User: The target is a PqqD family protein from Bacteroidota: MEPSLIKDIALSDSGFIFNPVTGESFTVNPIGVGILNQLRLGKARQEILDQLVVEFQVDLEQAERDLMDFLNLLKHFRLVSSNE

The starting binder is a nanobody: DVQLVESGGGSVQAGGSLRLSCAASGKSISSYLFGWFRQAPGKEREGVAAGASVAGFTYYADSVKGRFTVSLDNAENTVYLQMNSLKPEDTALYYCAAVPLRNPGGMKPGGFDYWGQGTQVTVSS

The predicted pose of the binder on its target:
């Protein structure tokens, strides 16, 4: 809930991300695509976490750490808002 | 604190390849975002690539996209920059830099806290 994708971010199913504000592009793996798609749909952090555990069959504690790390990485590249 | 040591620089003809290494010590590379930067004489330092283990994340500047590849080796605690199809314009001092993924704030300008000493890459025509 708190972090949300910056408006107008382009995402592809192949993991390509484009930020038209900065002109920068990025690549992520399928886990990253899954997280980004759920953020775009407005899913709460817990919903995203639950789906990561089910879909990728990973430990809940590790999934939570990875999600937090990925959100911080997105903030670093200005792909999410810290005020939302 | 993580300490970074770059290696793998050298001289190569245009069209050639080099692989730079950034050996990290003190902390696991899995906890950091890594950036590769370069500075040519008389120019400002510029970011050329970045990577993190989380989500298989990579970034490349337009000038190097398709030619450079970042990879991370957790077992060796080392980050690599594979540089292919090198051009004279790629001649620069290359730096590895890192920032913790869980940095609560107080980051230096440019977003990276830890820096290596740099390794020279020279591409002759």
């Amino acid at each position: 809930m708190e972090p949300s994708l910056i408006k107008d971010i382009a995402l592809s199913d192949s993991g390509f991300i484009f930020n038209p504000v900065t002109g920068e592009s990025f690549t992520v793996n399928p886990i990253g695509v899954g997280i980004l798609n759920q953020l775009r749909l407005g899913k709460a952090r817990q919903e995203i976490l639950d789906q990561l555990v089910v879909e990728f069959q990973v430990d809940l504690e590790q999934a939570e750490r990875d999600l937090m790390d990925f959100l911080n990485l997105l903030k670093h590249f200005r792909l999410v808002s810290s005020n939302e | 604190d993580v300490q970074l040591v770059e290696s793998g620089g050298g001289s190569v003809q245009a069209g050639g390849s080099l692989r730079l290494s950034c050996a990290a010590s003190g902390k696991s590379i899995s906890s950091y975002l890594f950036g590769w930067f370069r500075q040519a004489p008389g120019k400002e330092r510029e970011g050329v690539a970045a990577g993190a283990s989380v989500a298989g994340f990579t970034y490349y500047a337009d000038s190097v996209k398709g030619r450079f590849t970042v990879s991370l080796d957790n077992a060796e605690n080392t980050v690599y920059l594979q540089m292919n199809s090198l051009k004279p314009e790629d001649t620069a001092l290359y730096y590895c830099a890192a920032v913790p993924l869980r940095n609560p704030g107080g980051m230096k300008p440019g977003g990276f806290d830890y820096w290596g000493q740099g390794t020279q890459v020279t591409v002759s025509s």

Where does it sit?

Advisor: Against the target's strand residues E24 to V28, the adjoining N29, and helical surfaces that include I31, I35 and D66 to F77. Numbering is sequential along each chain, with no antibody scheme. All structures and outcomes here are computed predictions, and none is an experimental measurement. Each design mutates the incumbent, the best binder so far, and is compared with it.

User: What happens with L33F, A55K and R102K?

Advisor: L33 in CDR1 rests on target H76 and F77. A55 in CDR2 touches target F70 and shares a backbone hydrogen bond with N29. R102 in CDR3 lies against the target's like-charged R65. The design is far inferior by the score, and no reliable pose emerges. A lysine beside nonpolar F70 may be costly, but any of the mutations could contribute.

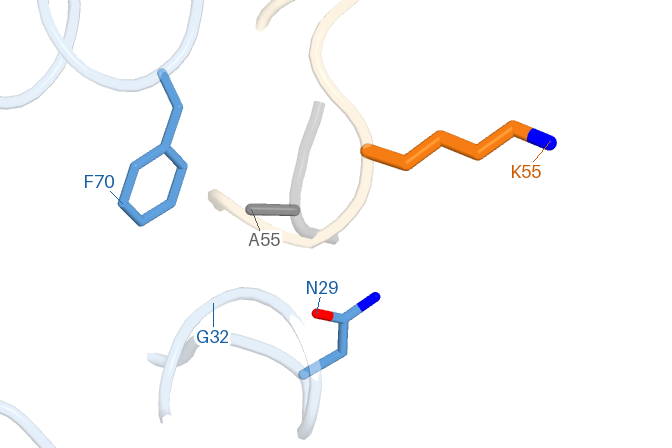
A55K near target N29, G32 and F70, with the old side chain gray, the new one orange and target residues blue. The close-ups each come from a single predicted structure, whose polar contacts are dashed; the description keeps to bonds found in a majority of the models.

User: And L33F with R102A, replacing that same leucine and arginine?

Advisor: The score is about level, so the start remains the incumbent. F33 meets target L73 and F77, while A102 only grazes N72. Removing the charge clash with target R65 brings no evident benefit in this pairing.

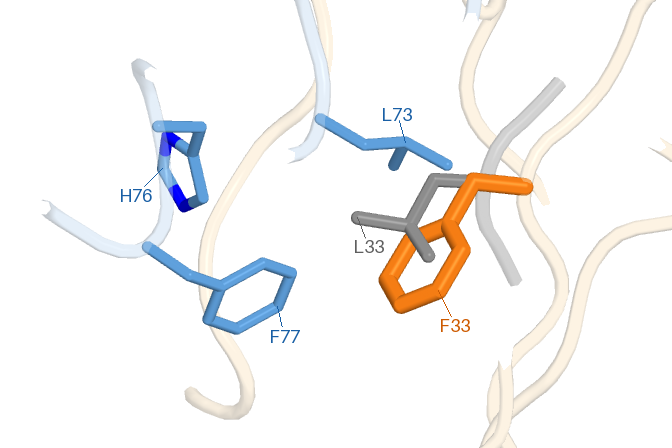
L33F beside target L73, H76 and F77.

User: What about A55E and G56I? Binder G56 only brushes target T27, V28 and N29.

Advisor: They are expected to reduce affinity sharply, and the binder has no dependable placement. Position 55 may dislike either charge where alanine touches target F70, though the branched isoleucine could also strain the loop.

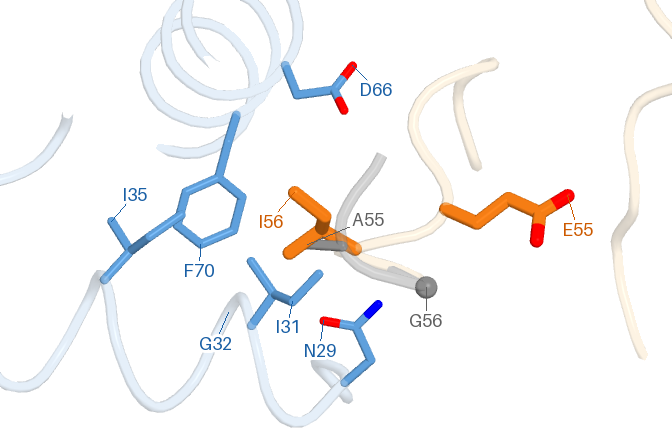
G56I and A55E with target N29, I31, G32, I35, D66 and F70.

User: How do V54R and Y59F fare in CDR2?

Advisor: V54 contacts target D66 and F70, and Y59 lies on E24 and F26. The pair is inferior by the score. R54 forms salt bridges with target D66 and D69 but leaves F70, and F59 adds F77. Exposed salt bridges may not repay the loss of nonpolar contact, or the tyrosine hydroxyl may matter.

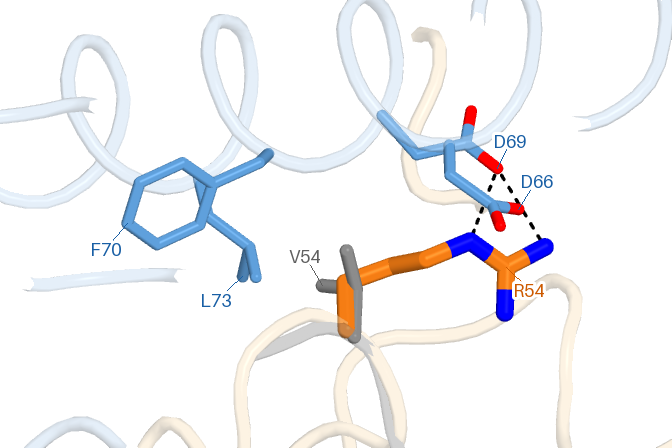
V54R among target D66, D69, F70 and L73.

User: Suppose CDR3 takes R102K, G111D and F112W.

Advisor: R102 adjoins target R65, while G111 and F112 skim H76. Predicted affinity is essentially unchanged, and the start stays. K102 makes a backbone hydrogen bond to target N72, and D111 and W112 have no lasting contact. These positions seem peripheral.

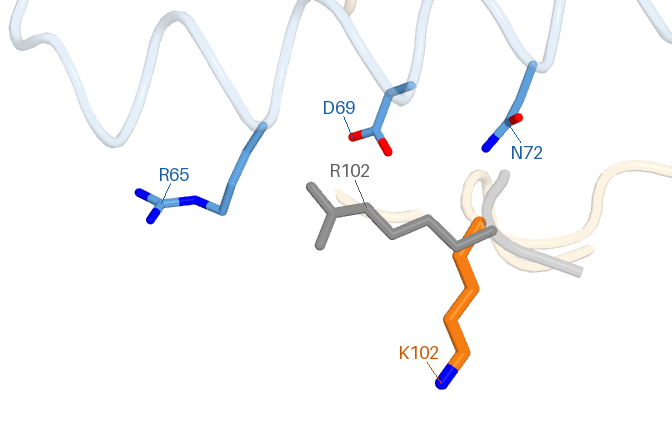
R102K near target R65, D69 and N72.

User: What do G56R and T58N do?

Advisor: G56 has only glancing contacts, and T58 pairs its backbone with target T27. The design is superior by the score and becomes the incumbent. R56 settles against target N29, and N58 keeps the pairing while adding another hydrogen bond to T27. Elsewhere, binder Y60 pairs with the backbone of target S25 as binder K65 loses its bond to that residue. Binder Y59 now hydrogen-bonds to target E24, and V54 reaches L73. More extensive pairing along the target's strand may explain the gain, which belongs to the mutations jointly.

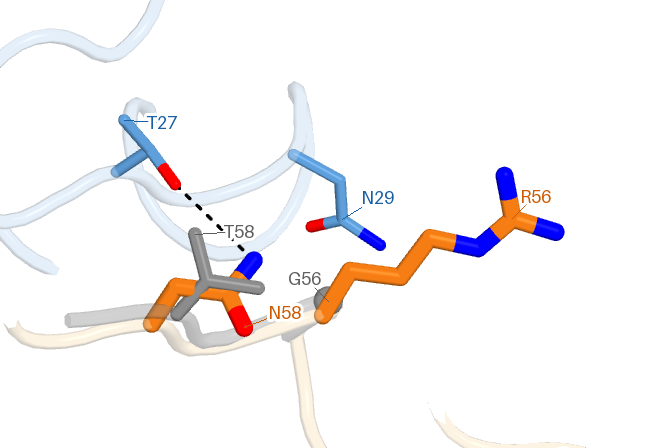
T58N and G56R alongside target T27 and N29.

User: From there, what about A55S and G105S?

Advisor: A55 still touches target N29 and F70, and the backbone of G105 in CDR3 hydrogen-bonds to target H76. The design is expected to reduce affinity greatly, and its pose is uncertain. A polar group may suit the surface around F70 poorly, although losing glycine's flexibility could also hurt.

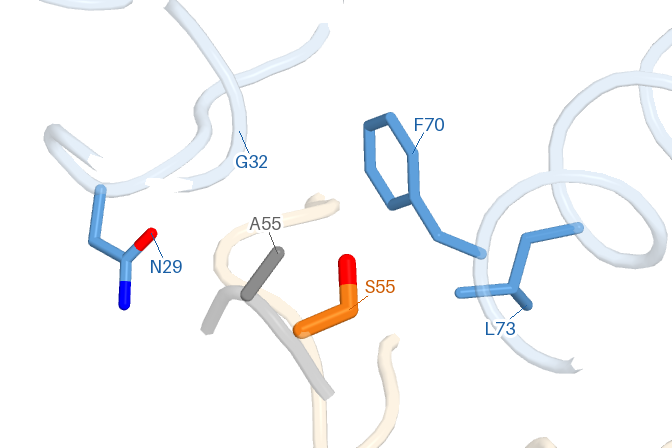
A55S laid onto the earlier design's pose, with target N29, G32, F70 and L73.

User: And L33A with Y59F?

Advisor: L33 now covers target L73, H76 and F77. Y59 lies on E24, F26 and F77, hydrogen-bonding to E24. By the score, this design is inferior. A33 scarcely reaches L73, and F59 keeps the packing without the bond. CDR3 contacts also rearrange, with binder P104 and G105 letting go of target H76. Both lost bulk and the missing hydroxyl are plausible causes.

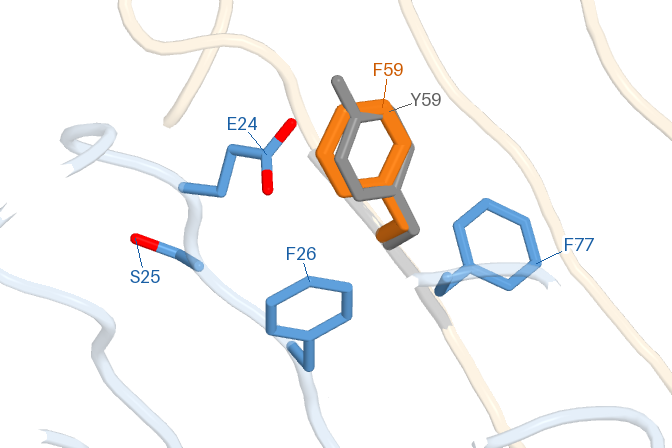
Y59F with target E24, S25, F26 and F77.

User: What comes of A55F and N58M?

Advisor: A55 offers target F70 just a methyl group, and N58 bonds twice to T27. The mutations are expected to enhance affinity, giving a new incumbent. F55 keeps the backbone bond to target N29 and spreads across I31, G32, I35, D66 and F70. M58 retains only the backbone pairing, and binder V54 withdraws from target D69 and L73. The ring probably fills a largely hydrophobic space between helices, though its effect is not isolated.

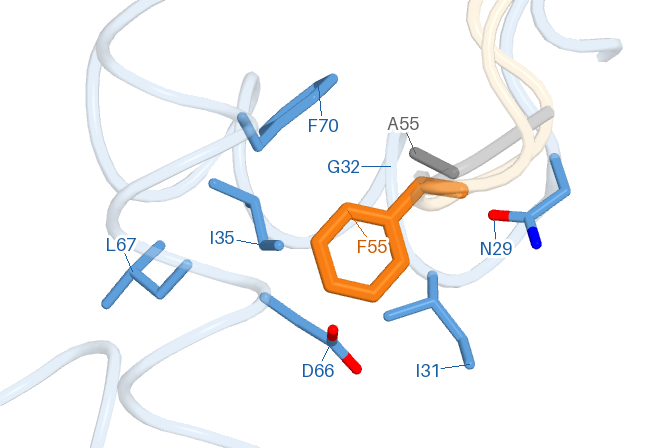
A55F amid target N29, I31, G32, I35, D66, L67 and F70.

User: How about V54Y, F55L and G106P?

Advisor: V54 touches target D66, F55 occupies the space just described, and the backbone of G106 in CDR3 bonds to target H76. The result is markedly inferior by the score. Y54 contacts target D66, D69 and F70 and bonds to the D66 backbone, but L55 loses G32, I35 and D66. P106 makes no steady contact, and binder R56 leaves target N29. Leucine may underfill the space, and proline lacks a backbone NH to donate.

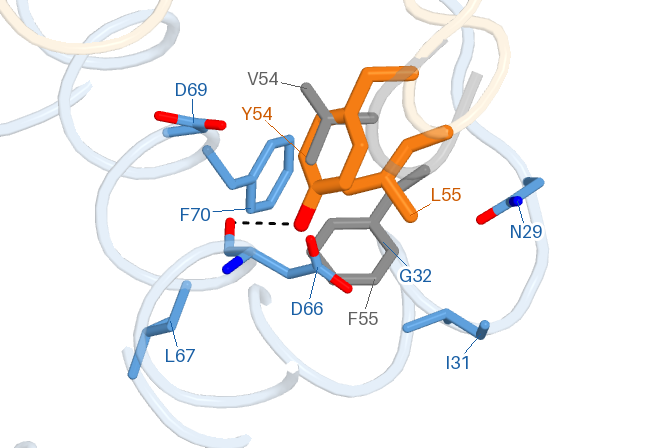
F55L and V54Y with target N29, I31, G32, D66, L67, D69 and F70.

User: What if CDR2 gets F57V and Y59V?

Advisor: F57 nestles among target F26, F70, L73 and F77, with Y59 nearby on E24, F26 and F77. This is expected to reduce affinity substantially. The binder shifts position, neither valine holds a contact, and binder D62 loses target G23. The two rings probably anchor the binder on this aromatic patch.

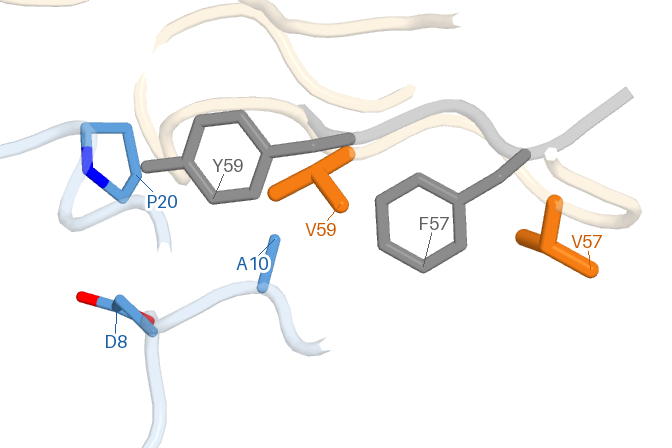
F57V and Y59V, with the earlier binder laid onto the new pose and target D8, A10 and P20 drawn.

User: And M58I with G105T? The old residues use their backbones to bond to target T27 and H76, respectively.

Advisor: The score hardly moves, and the incumbent stays. I58 preserves the pairing with T27, as suits a main-chain interaction. T105 only brushes H76, so that hydrogen bond appears dispensable here.

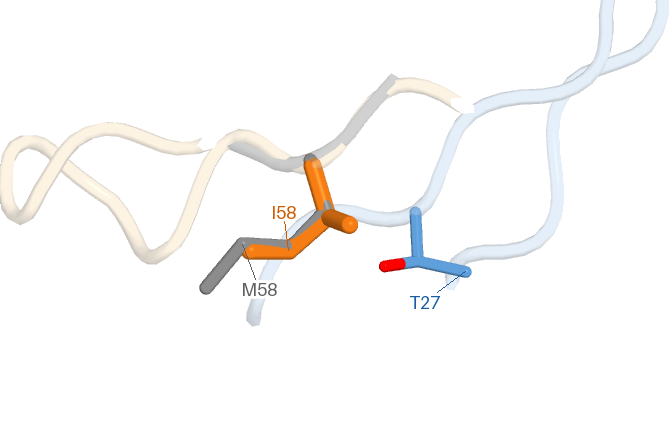
M58I next to target T27.

User: What is predicted for R56Y and R102I?

Advisor: R56 leans on target N29, and R102 now just grazes D69 and N72. The design is inferior by a wide margin in the score. Y56 still leans on N29 and I102 still grazes N72, so the contacts do not explain the drop. Earlier designs tolerate replacing R102, which casts some suspicion on R56Y.

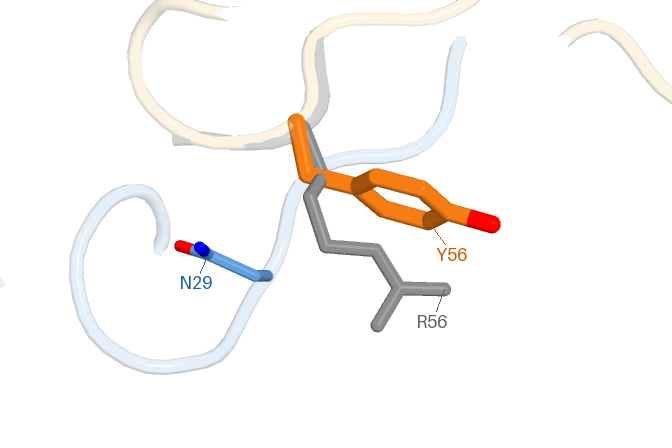
R56Y next to target N29.

User: What about V54I and F55G, where valine touches target D66 and phenylalanine spans I31 to F70?

Advisor: They are expected to reduce affinity. I54 adds target F70 and L73, and binder F57 gains V28 and L79, but G55 retains only the backbone bond to N29. Extra contacts nearby apparently cannot replace the ring.

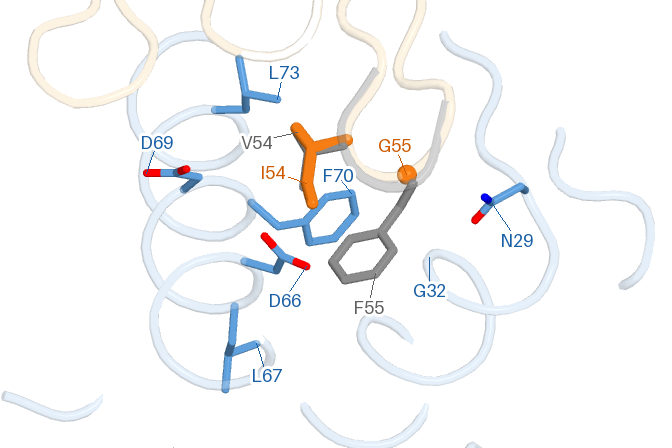
F55G and V54I with target N29, G32, D66, L67, D69, F70 and L73.

User: How does the combination of R56H, F57V and M58Q do?

Advisor: R56 contacts target N29, F57 sits in the aromatic patch, and M58 pairs with T27. It is strongly inferior by the score. H56 stays on N29 and Q58 adds a hydrogen bond to T27. V57 still reaches target F70, L73 and F77 but loses F26, and binder D62 leaves target G23. A shallower fit at 57 is a likely cause, although the arginine is also gone.

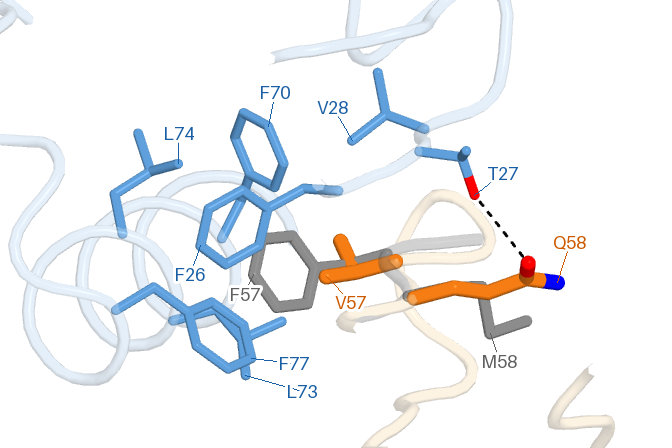
F57V and M58Q with target F26, T27, V28, F70, L73, L74 and F77.

User: And A50W with M58S?

Advisor: A50 in CDR2 lightly touches target F77, and M58 supplies the T27 pairing. The design is expected to reduce affinity severely, with no trustworthy pose. Tryptophan may be too large for the gap by F77. Position 58 accepts several side chains, but serine is not cleared.

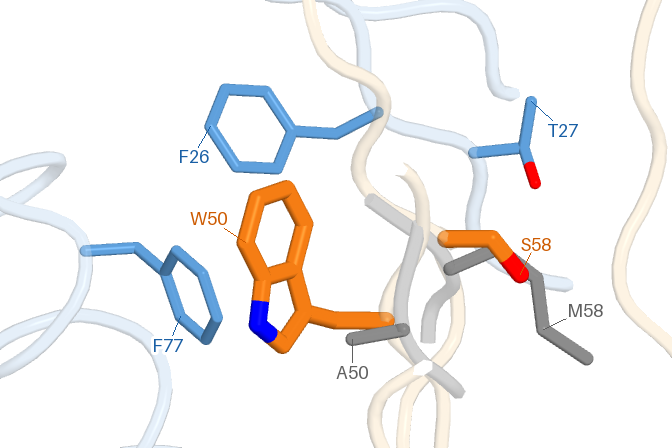
A50W and M58S laid onto the earlier design's pose, with target F26, T27 and F77.

User: What do L33H and G105T bring?

Advisor: L33 rests on target L73 and F77, and G105 bonds to H76. The design roughly ties in score with the incumbent, which is retained. H33 keeps both contacts, while T105 skims H76 and F77. Binder V54 gains target F70, and F57 gains V28 and L74. Position 33 seems to accept varied side chains with enough reach.

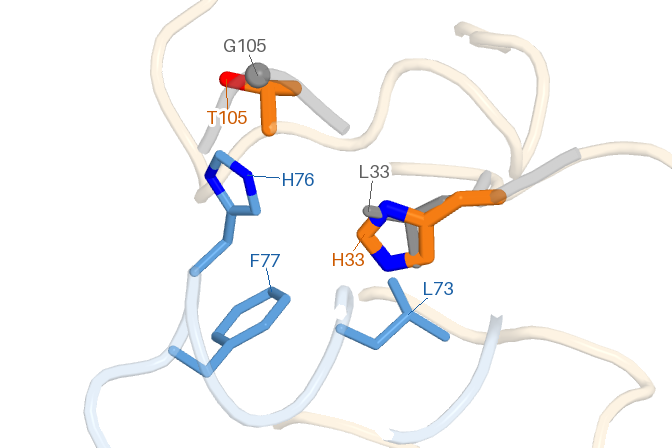
L33H beside target L73, H76 and F77.

User: What about F55Y, P104V and G111S?

Advisor: F55 fills the space between helices. P104 in CDR3 contacts target N72 and H76, with a backbone bond to H76, and G111 has no stable contact. This design is superior by the score and takes over as incumbent. Y55 keeps all the phenylalanine's contacts, V104 trades N72 for L73 while holding H76, and S111 stays clear of the target. Valine against leucine may improve hydrophobic packing, but no single mutation can be credited.

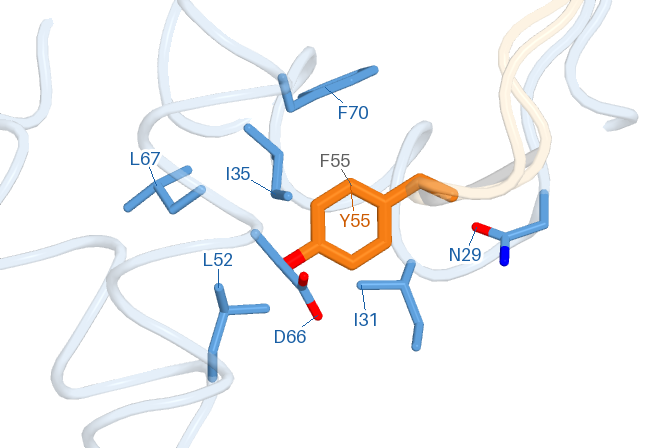
F55Y amid target N29, I31, I35, L52, D66, L67 and F70.

User: Which design is best overall, and what does this target want?

Advisor: That latest incumbent, which carries A55Y, G56R, T58M, P104V and G111S. It is far superior to the start by the score, with a confidently predicted interface.

Its sequence is: DVQLVESGGGSVQAGGSLRLSCAASGKSISSYLFGWFRQAPGKEREGVAAGASVYRFMYYADSVKGRFTVSLDNAENTVYLQMNSLKPEDTALYYCAAVPLRNVGGMKPGSFDYWGQGTQVTVSS

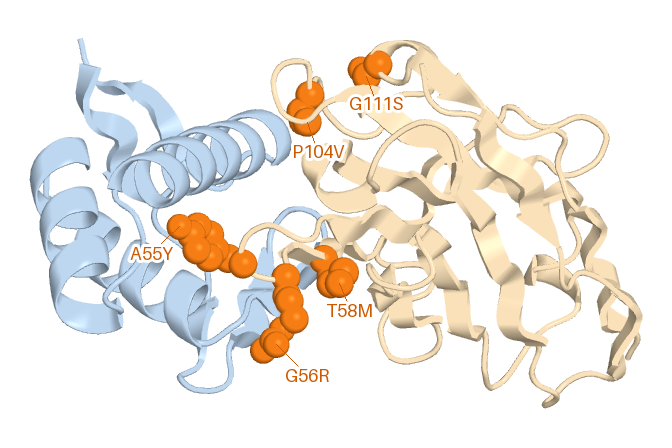
The final complex, with the target pale blue, the binder pale orange and side chains that differ from the start as orange spheres.

The predictions favor an interface carried by CDR2. Binder position 55 suits phenylalanine or tyrosine against target I31, G32, I35 and F70. Position 57 suits phenylalanine among target F26, F70, L73 and F77, and 59 suits tyrosine, packing on F26 and F77 and bonding to E24. The backbones of binder 55, 58 and 60 pair with target N29, T27 and S25, leaving some freedom in the side chain at 58. Arginine is the best-supported choice at 56. Binder L33, L101, V104 and M107 add nonpolar cover around target L73, H76 and F77, while 102 and 111 look tolerant.

The predictions disfavor designs with charged or small polar residues at 55, or that shrink the rings at 55, 57 or 59. Alanine at 33, tryptophan at 50, proline at 106 and larger residues at 54 also appear only in inferior designs. Because every mutation comes with others, these preferences remain inferences.